Designing a minibinder against a Rhodoblastus ketosteroid isomerase-related protein

The target is a ketosteroid isomerase-related protein from Rhodoblastus.

Target sequence: MDYFWMGRDDYMAICRDIYAQRARGDLETGLALFHENATYRLLGSRAIIPAAGLRVGKQEIREAWKAFDVDFEIVAFEVDDFAADVPRISYMSWHMTLRNRGTGALADIEGVDSIKWEDRKIVEWTRYFDTALVAALGQSDGHSEP

Starting binder: SDEDREIAKKLYKGLRRRADRDGNSEEDYELLSQVRISFFSGPTAAELLQLFREALSDDEIEALLAESE

The predicted pose of the binder on its target:
């Protein structure tokens, strides 16, 4: 039985807040919501998008988020749509503006996240996004290293 | 306890309604955000209730309980 009363809009708010916290440089508040052995996957080739690929466990996720945030700033993030089979799974479509920190170049990208929950913790987060635009953004000034 | 769970549930719902209705929504949305983070981190109902007691006066708690029906 569900002890708590959180619904679709509450799941949407917490997912939006993870991005907002990260954009402000706070990685730990969002990471606290992940299961210790959670998986985090950004679709794409790590050779092209260094942040891509599968991460297992909070430590790997933290390292991947830090590495991405060294090169890129999340300037804006907006949830476009949110669907949930509460409490098991959520799907979030979004758009964001990224800045290459080295050049100041901007790109508007969009994507969809699939988020699975267990015991109110995130156990799996998969992100599907426009890898071509992010790769191009990273290559605009010589910051295209993997 | 079941009583703590019901009280925490009513407070959350009441606070959400107040935040949506009233012009003084910034502080309310911040508390709602803190409660959601705490909820997803795995607290007991008593721990959530303590969050409300730390952030709200007794009069505010009574008002929110009345608002949640």
């Amino acid at each position: 039985m569900d002890y708590f009363w959180m619904g679709r809009d509450d799941y949407m708010a917490i997912c939006r807040d993870i991005y907002a916290q990260r954009a402000r440089g706070d990685l730990e508040t969002g990471l606290a919501l992940f299961h210790e052995n959670a998986t985090y996957r950004l679709l794409g080739s790590r050779a092209i998008i260094p942040a891509a690929g599968l991460r297992v466990g909070k430590q790997e996720i933290r390292e991947a988020w830090k590495a991405f945030d060294v090169d890129f700033e999340i300037v804006a993030f907006e949830v476009d749509d949110f669907a949930a089979d509460v409490p098991r799974i959520s799907y979030m479509s979004w758009h964001m503006t990224l800045r290459n920190r080295g050049t100041g170049a901007l790109a508007d990208i969009e994507g969809v996240d699939s988020i699975k929950w267990e015991d109110r913790k995130i156990v799996e987060w998969t992100r599907y996004f426009d890898t071509a635009l992010v790769a191009a953004l990273g290559q605009s000034d010589g910051h295209s290293e993997p | 306890s079941d009583e703590d769970r019901e009280i925490a549930k009513k407070l959350y719902k009441g606070l959400r309604r107040r935040a949506d209705r009233d012009g003084n929504s910034e502080e309310d949305y911040e508390l709602l955000s803190q409660v959601r983070i705490s909820f997803f981190s795995g607290p007991t109902a008593a721990e959530l209730l303590q969050l409300f007691r730390e952030a709200l006066s007794d009069d505010e708690i009574e008002a929110l309980l009345a608002e949640s029906e």

Every structure and binding effect described here is computed, and none has been measured.

What does R36Q/F40K do in the first trial? Both replacements lie in the binder's second helix. The starting design, our first reference, cannot be placed reliably on the target, so Arg36 and Phe40 have no known partners.

Result: The pair is computed to be unfavorable. The variant's placement is also uncertain, so contacts cannot explain the loss.

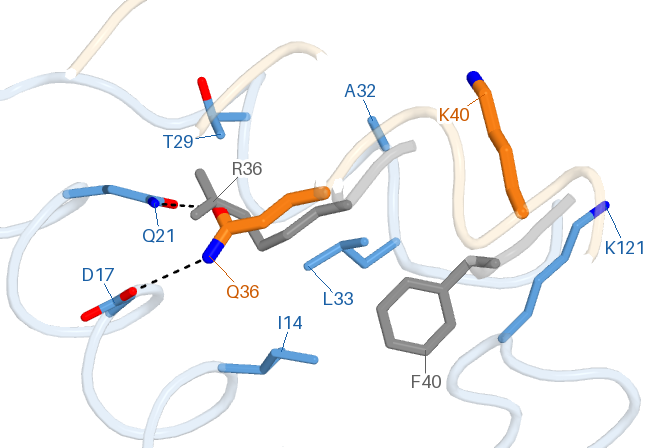
R36Q/F40K near target Ile14, Asp17 and Leu33, with the old binder laid onto the new pose; old side chains are gray, new ones orange and target residues blue. Dashes in these pictures mark polar contacts in a single prediction; the text counts only contacts that most of the models share.

How does F39N/A45P fare? Binder Phe39 is in the second helix and Ala45 in the third, neither with dependable contacts.

Result: This is a poorer predicted binder, still without a clear position on the target. Losing an aromatic ring or adding a proline to a helix could each be responsible.

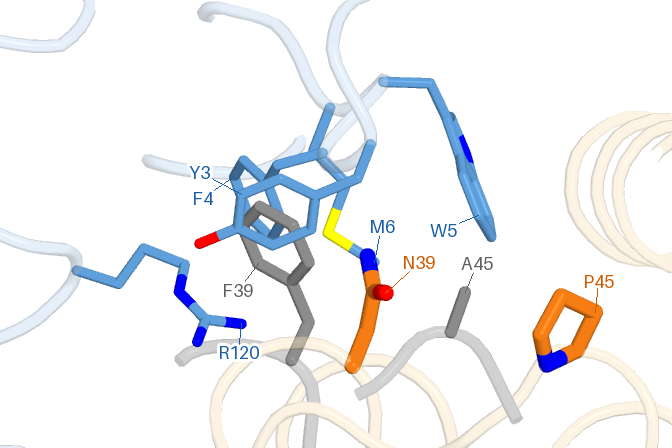
F39N/A45P with target Tyr3, Trp5, Met6 and Arg120.

What about Y12V, which shrinks a side chain in the first helix? Binder Tyr12 has no established partner.

Result: The replacement is predicted to be harmless, but no help. Val12 grazes target Trp5, and the starting design remains the reference.

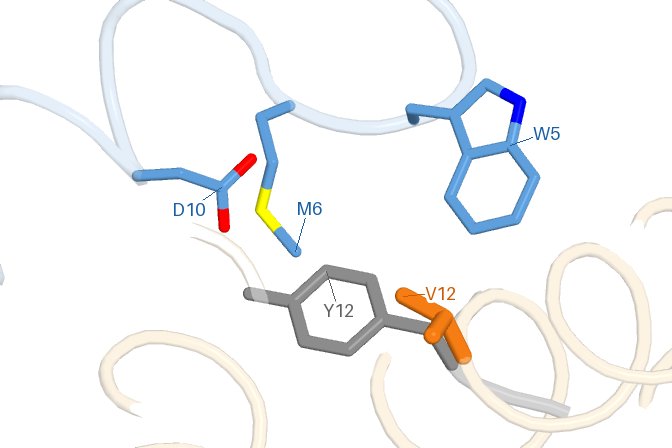
Y12V with target Trp5, Met6 and Asp10.

What happens with S33R/P43L? Binder Ser33 is in the second helix and Pro43 in the following loop, both without reliable contacts.

Result: The pair is computed to be strongly favorable and becomes the reference. The binder now has a defined position. Its Arg33 lies against target Asp17, though close to the like charge of target Arg24, and its Leu43 makes a backbone hydrogen bond to target Arg120. Arginine may suit the acidic neighbor, while removing proline frees a backbone NH and lets the loop adjust. Neither replacement can be credited alone.

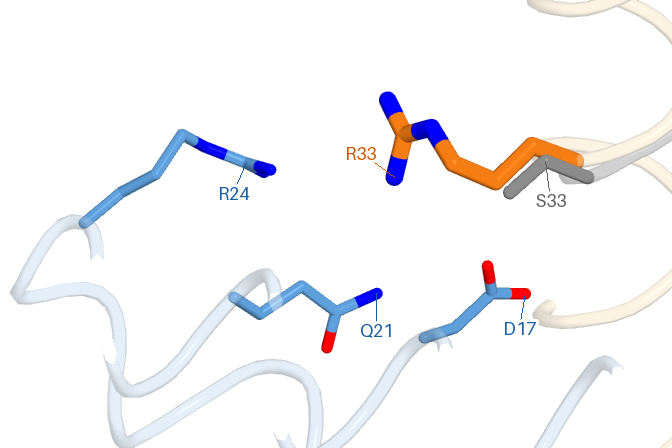
S33R with target Asp17, Gln21 and Arg24.

Does side-chain shape matter in I37L? Ile37, in the binder's second helix, rests on target Ile14 and Thr29.

Result: The variant is a better predicted binder and takes over as the reference. Leu37 keeps both partners and also reaches target Leu33, although binder Arg5 loses touch with target Trp5. Leucine branches farther from the backbone, which probably suits both the helix and this largely nonpolar patch.

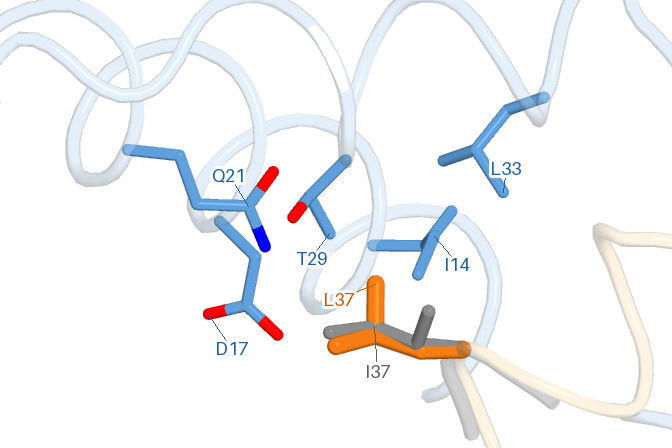
I37L with target Ile14, Thr29 and Leu33.

What comes of R16Y/L48A? Arg16, in the binder's first helix, forms a salt bridge with target Asp10. Leu48, in the third, has no persistent target contact.

Result: Together they are predicted to be very harmful. Tyr16 only brushes Asp10, and Ala48 stays clear of the target. The lost charge pairing is a likely cause, though trimming Leu48 could also loosen the binder's own fold.

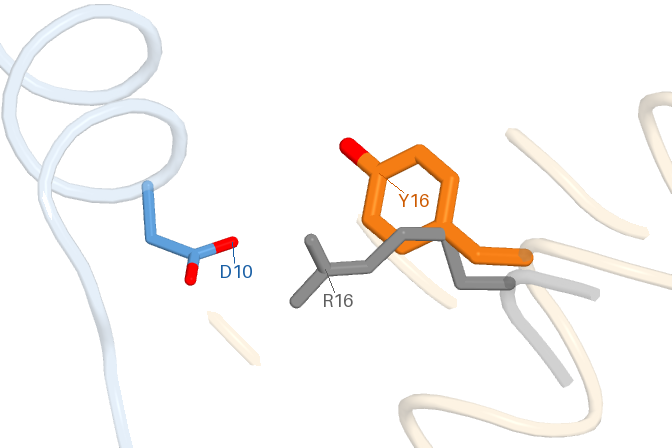
R16Y with target Asp10.

What is the effect of F39D/G42L? Binder Phe39 nestles against target Tyr3, Met6 and Arg120, with a backbone hydrogen bond to the arginine. Gly42, in the binder's loop, skims target Arg120 and Lys121.

Result: This pair is computed to be highly unfavorable, and the binder's placement becomes uncertain. Aspartate probably cannot stand in for a ring among these side chains, and leucine may disturb a turn that needs glycine's flexibility.

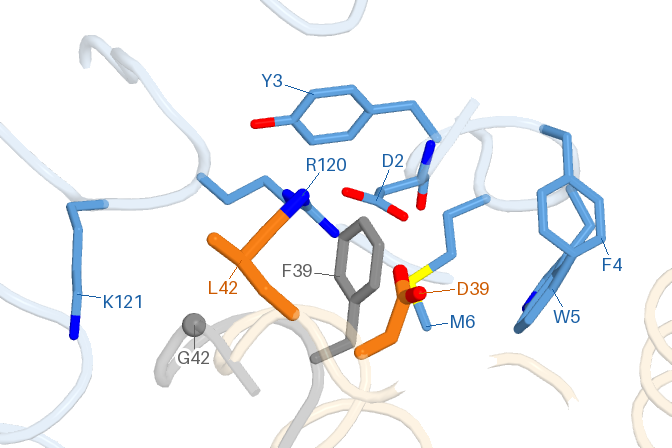
F39D/G42L with target Tyr3, Met6, Arg120 and Lys121.

Next, how does K9F/F40E compare? Lys9, in the binder's first helix, leans on target Phe4. Binder Phe40 sits among target Met6, Tyr11, Ile14 and Trp117.

Result: It is a much poorer predicted binder, with no dependable docking position. Putting a carboxylate into Phe40's hydrophobic pocket seems the likelier problem, but the two replacements are not separated.

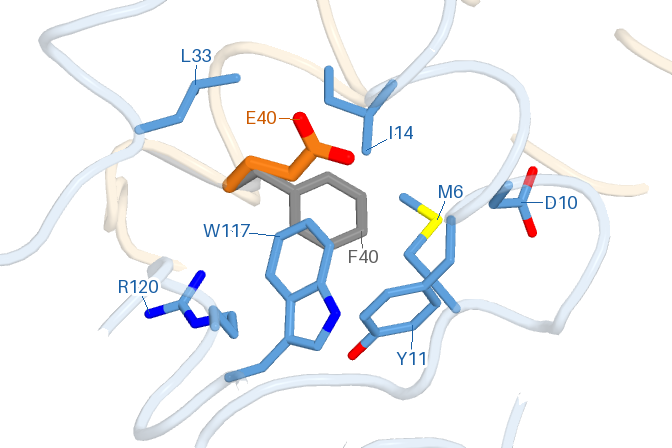
F40E with target Met6, Tyr11, Ile14 and Trp117, the variant laid onto the earlier design's pose.

What does K9R/A45P bring? Binder Lys9 touches target Phe4, while Ala45 makes no lasting contact with the target.

Result: The pair is computed to be neutral and is not kept. Arg9 lies against target Trp5, Pro45 stays out of the interface, and binder Arg33 is no longer close to target Arg24. Proline may be tolerated because position 45 is near the start of its helix.

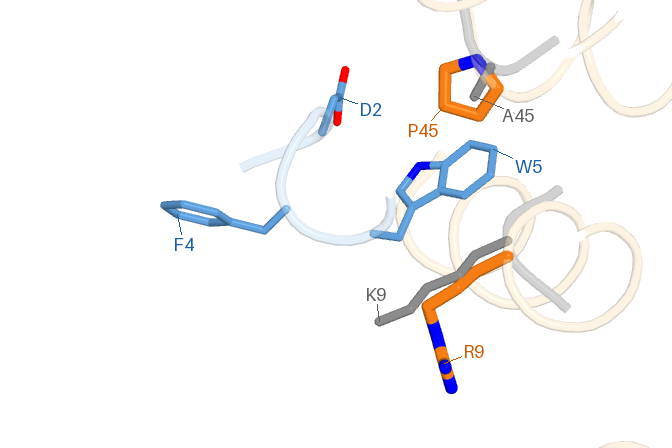
K9R/A45P with target Asp2, Phe4 and Trp5.

Where does R5I/S41A lead? Arg5, in the binder's first helix, contacts target Tyr3. Ser41, at the end of the second, makes a backbone hydrogen bond to target Lys121.

Result: These replacements are predicted to be helpful and join the reference. Ile5 and Ala41 preserve those interactions, and binder Arg33 gains a salt bridge with target Asp17. Isoleucine may be a better nonpolar partner for the tyrosine ring, and alanine may steady the helix without sacrificing a bond that needs only backbone. Their separate shares are unknown.

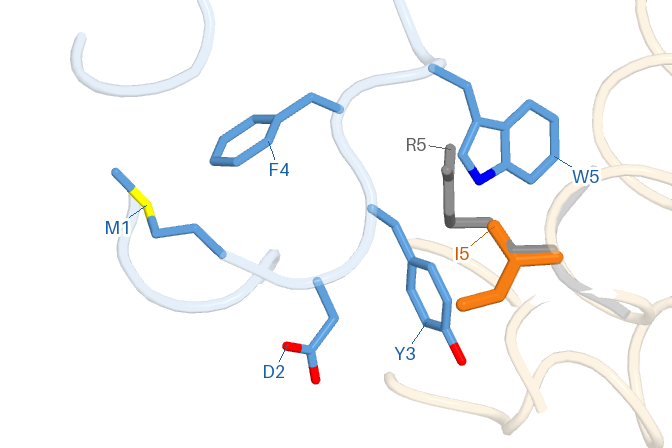
R5I with target Tyr3, Phe4 and Trp5.

Can L15A/G23P act from outside the interface? Neither Leu15, in the binder's first helix, nor Gly23, in the following loop, consistently touches the target.

Result: Predicted binding is essentially unchanged, and the reference stays. Ala15 and Pro23 also stay off the target. Binder Arg36 loses its contact with target Ile14, with no evident net cost.

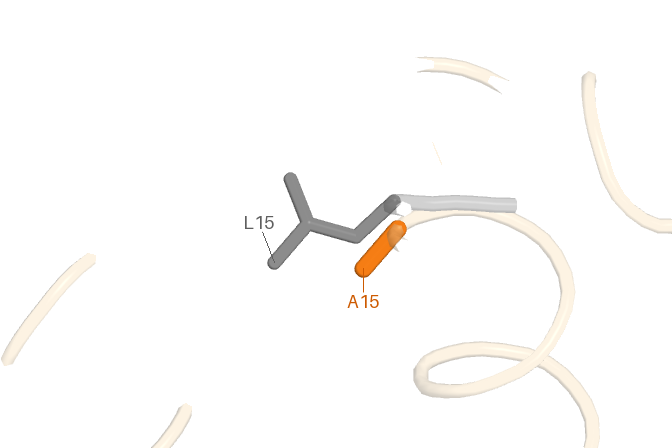
L15A, with no target residue close enough to be drawn.

How does K9R/L32F turn out? In the current reference, binder Lys9 rests on target Trp5, and Leu32, in the second helix, has no regular target partner.

Result: The combination is computed to be unfavorable. Arg9 stays on Trp5, and Phe32 just reaches target Asp10. Binder Arg36 gains a salt bridge to target Asp17, while binder Leu37 and Phe40 pick up target Leu33 and Asp10, respectively. These added contacts do not explain the decline.

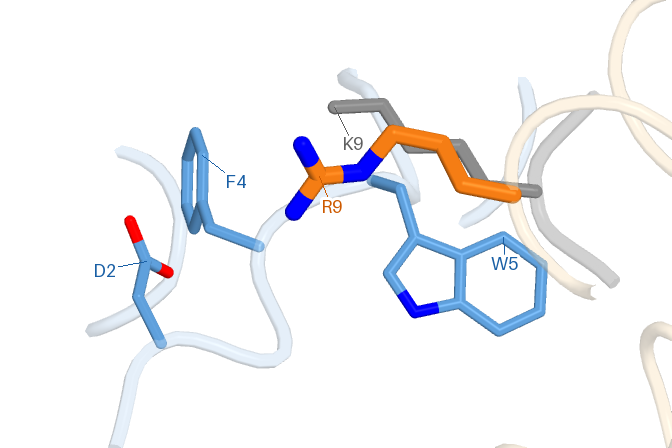
K9R with target Asp2, Phe4 and Trp5.

And K9R by itself? The lysine being replaced again lies against target Trp5.

Result: Alone, it is predicted to be harmless, and it is not adopted. Arg9 keeps the contact, presumably because either long, positive side chain can lie along the indole ring. This points to L32F as the likely liability in the previous trial.

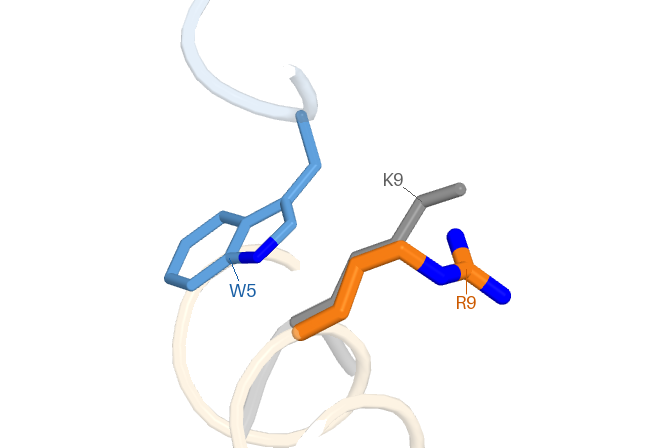
K9R with target Trp5.

What follows from F39W/L48I? Binder Phe39 contacts target Tyr3, Trp5, Met6 and Arg120 and hydrogen-bonds to the last through its backbone. Binder Leu48 lightly touches Trp5.

Result: The variant is a poorer predicted binder. Trp39 trades Tyr3 for target Asp2 but keeps the rest, and Ile48 still grazes Trp5. Binder Gly42 loses its backbone hydrogen bond to Arg120, although binder Phe40 now touches that residue and binder Arg36 pairs with target Asp17. The larger ring may nudge the loop out of place, but L48I could contribute too.

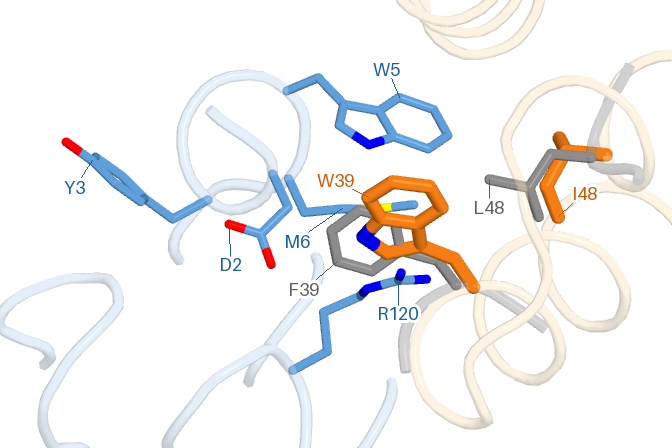
F39W/L48I with target Asp2, Tyr3, Trp5, Met6 and Arg120.

What does the interface make of R36W/F40D? Binder Arg36 lies across target Asp10, Ala13 and Ile14, while Phe40 fills the pocket of target Met6, Tyr11, Ile14, Leu33 and Trp117.

Result: The pair is predicted to be severely harmful, and the binder shifts. Asp40 leaves the pocket and merely skims target Asp119 and Arg120. Trp36 moves onto target Met6, Asp10, Tyr11 and Ile14 and hydrogen-bonds with Arg120. Binder Lys13 and Arg16 find new partners, but binder Leu37 loses target Ile14 and Thr29, and binder Tyr12 loses its hydrogen bond to Asp10. The pocket seems to reject a charge, with tryptophan unable to compensate.

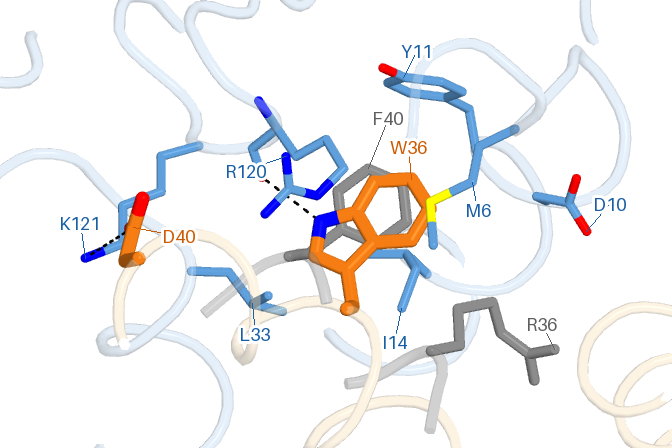
R36W/F40D with target Met6, Asp10, Tyr11, Ile14 and Arg120.

How does L37V, a smaller side chain, perform? Binder Leu37 spans target Ile14 and Thr29.

Result: This replacement is computed to be unfavorable. Val37 reaches only Ile14, and the salt bridge to target Asp17 passes from binder Arg33 to Arg36. Valine is shorter than leucine and, like the original isoleucine, branches next to the backbone, so both reach and shape appear to matter.

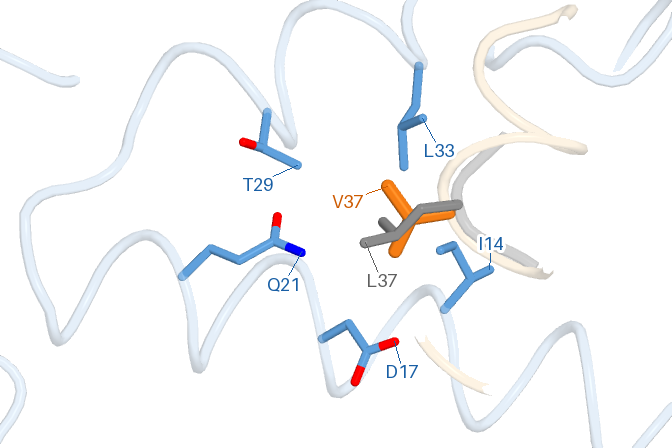
L37V with target Ile14, Thr29 and Leu33.

What happens when K9Y/F39M moves an aromatic ring between helices? Binder Lys9 contacts target Trp5, and Phe39 sits among target Tyr3, Trp5, Met6 and Arg120.

Result: The pair is predicted to be harmful. Tyr9 stays on Trp5. Met39 keeps the backbone hydrogen bond to Arg120 but no longer packs against it. Binder Tyr12 loses its packing with target Met6 and Asp10, binder Arg36 gives up target Ile14 and forms a salt bridge with Asp10, and binder Phe40 gains Asp10 and Arg120. Flexible methionine may fill the site less well than a flat ring, though K9Y may share the blame.

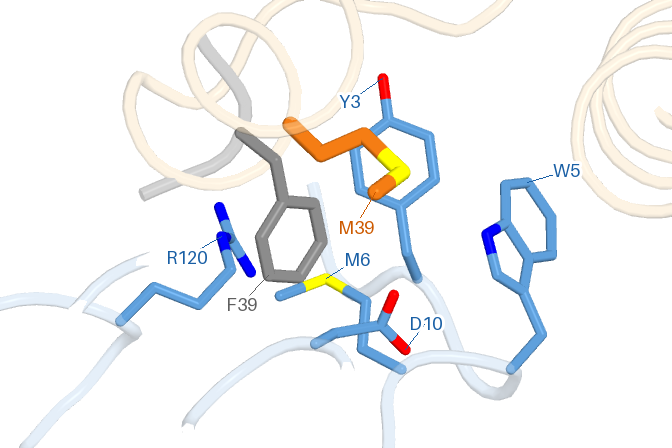
F39M with target Tyr3, Trp5, Met6 and Arg120.

The best design overall carries R5I/S33R/I37L/S41A/P43L. It is a far better predicted binder than the start, with a confidently modelled interface.

Final binder: SDEDIEIAKKLYKGLRRRADRDGNSEEDYELLRQVRLSFFAGLTAAELLQLFREALSDDEIEALLAESE

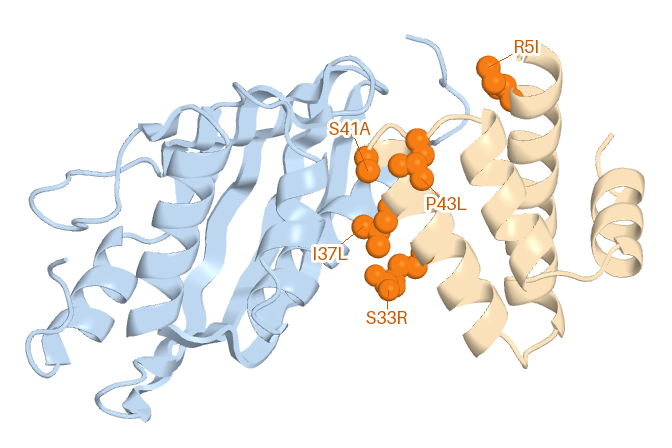
The final complex, with the target pale blue, the binder pale orange and the side chains that differ from the start as orange spheres.

For this target, the predictions favor a hydrophobic center on the binder's second helix. Phe40 occupies the pocket of target Met6, Tyr11, Ile14, Leu33 and Trp117, while Phe39 meets target Tyr3, Trp5, Met6 and Arg120. Every variant replacing either ring is a poorer predicted binder, though each carries a second edit. At binder position 37, beside target Ile14 and Thr29, leucine is favored over both isoleucine and valine.

Around that center, the predictions favor arginines facing the target's acidic helix: binder Arg16 and Arg36 at target Asp10, and binder Arg33 at target Asp17. Binder Ala41, Gly42 and Leu43 supply backbone hydrogen bonds to target Arg120 and Lys121, so backbone shape probably matters most there. On the first helix, Ile5 covers target Tyr3, lysine or arginine at position 9 suits target Trp5, and Tyr12 hydrogen-bonds to target Asp10, although its value is untested in the settled interface.

The predictions argue most strongly against acidic side chains at binder positions 39 and 40. They also suggest avoiding the loss of Arg16, added bulk at positions 32 and 42, and a shorter side chain at 37.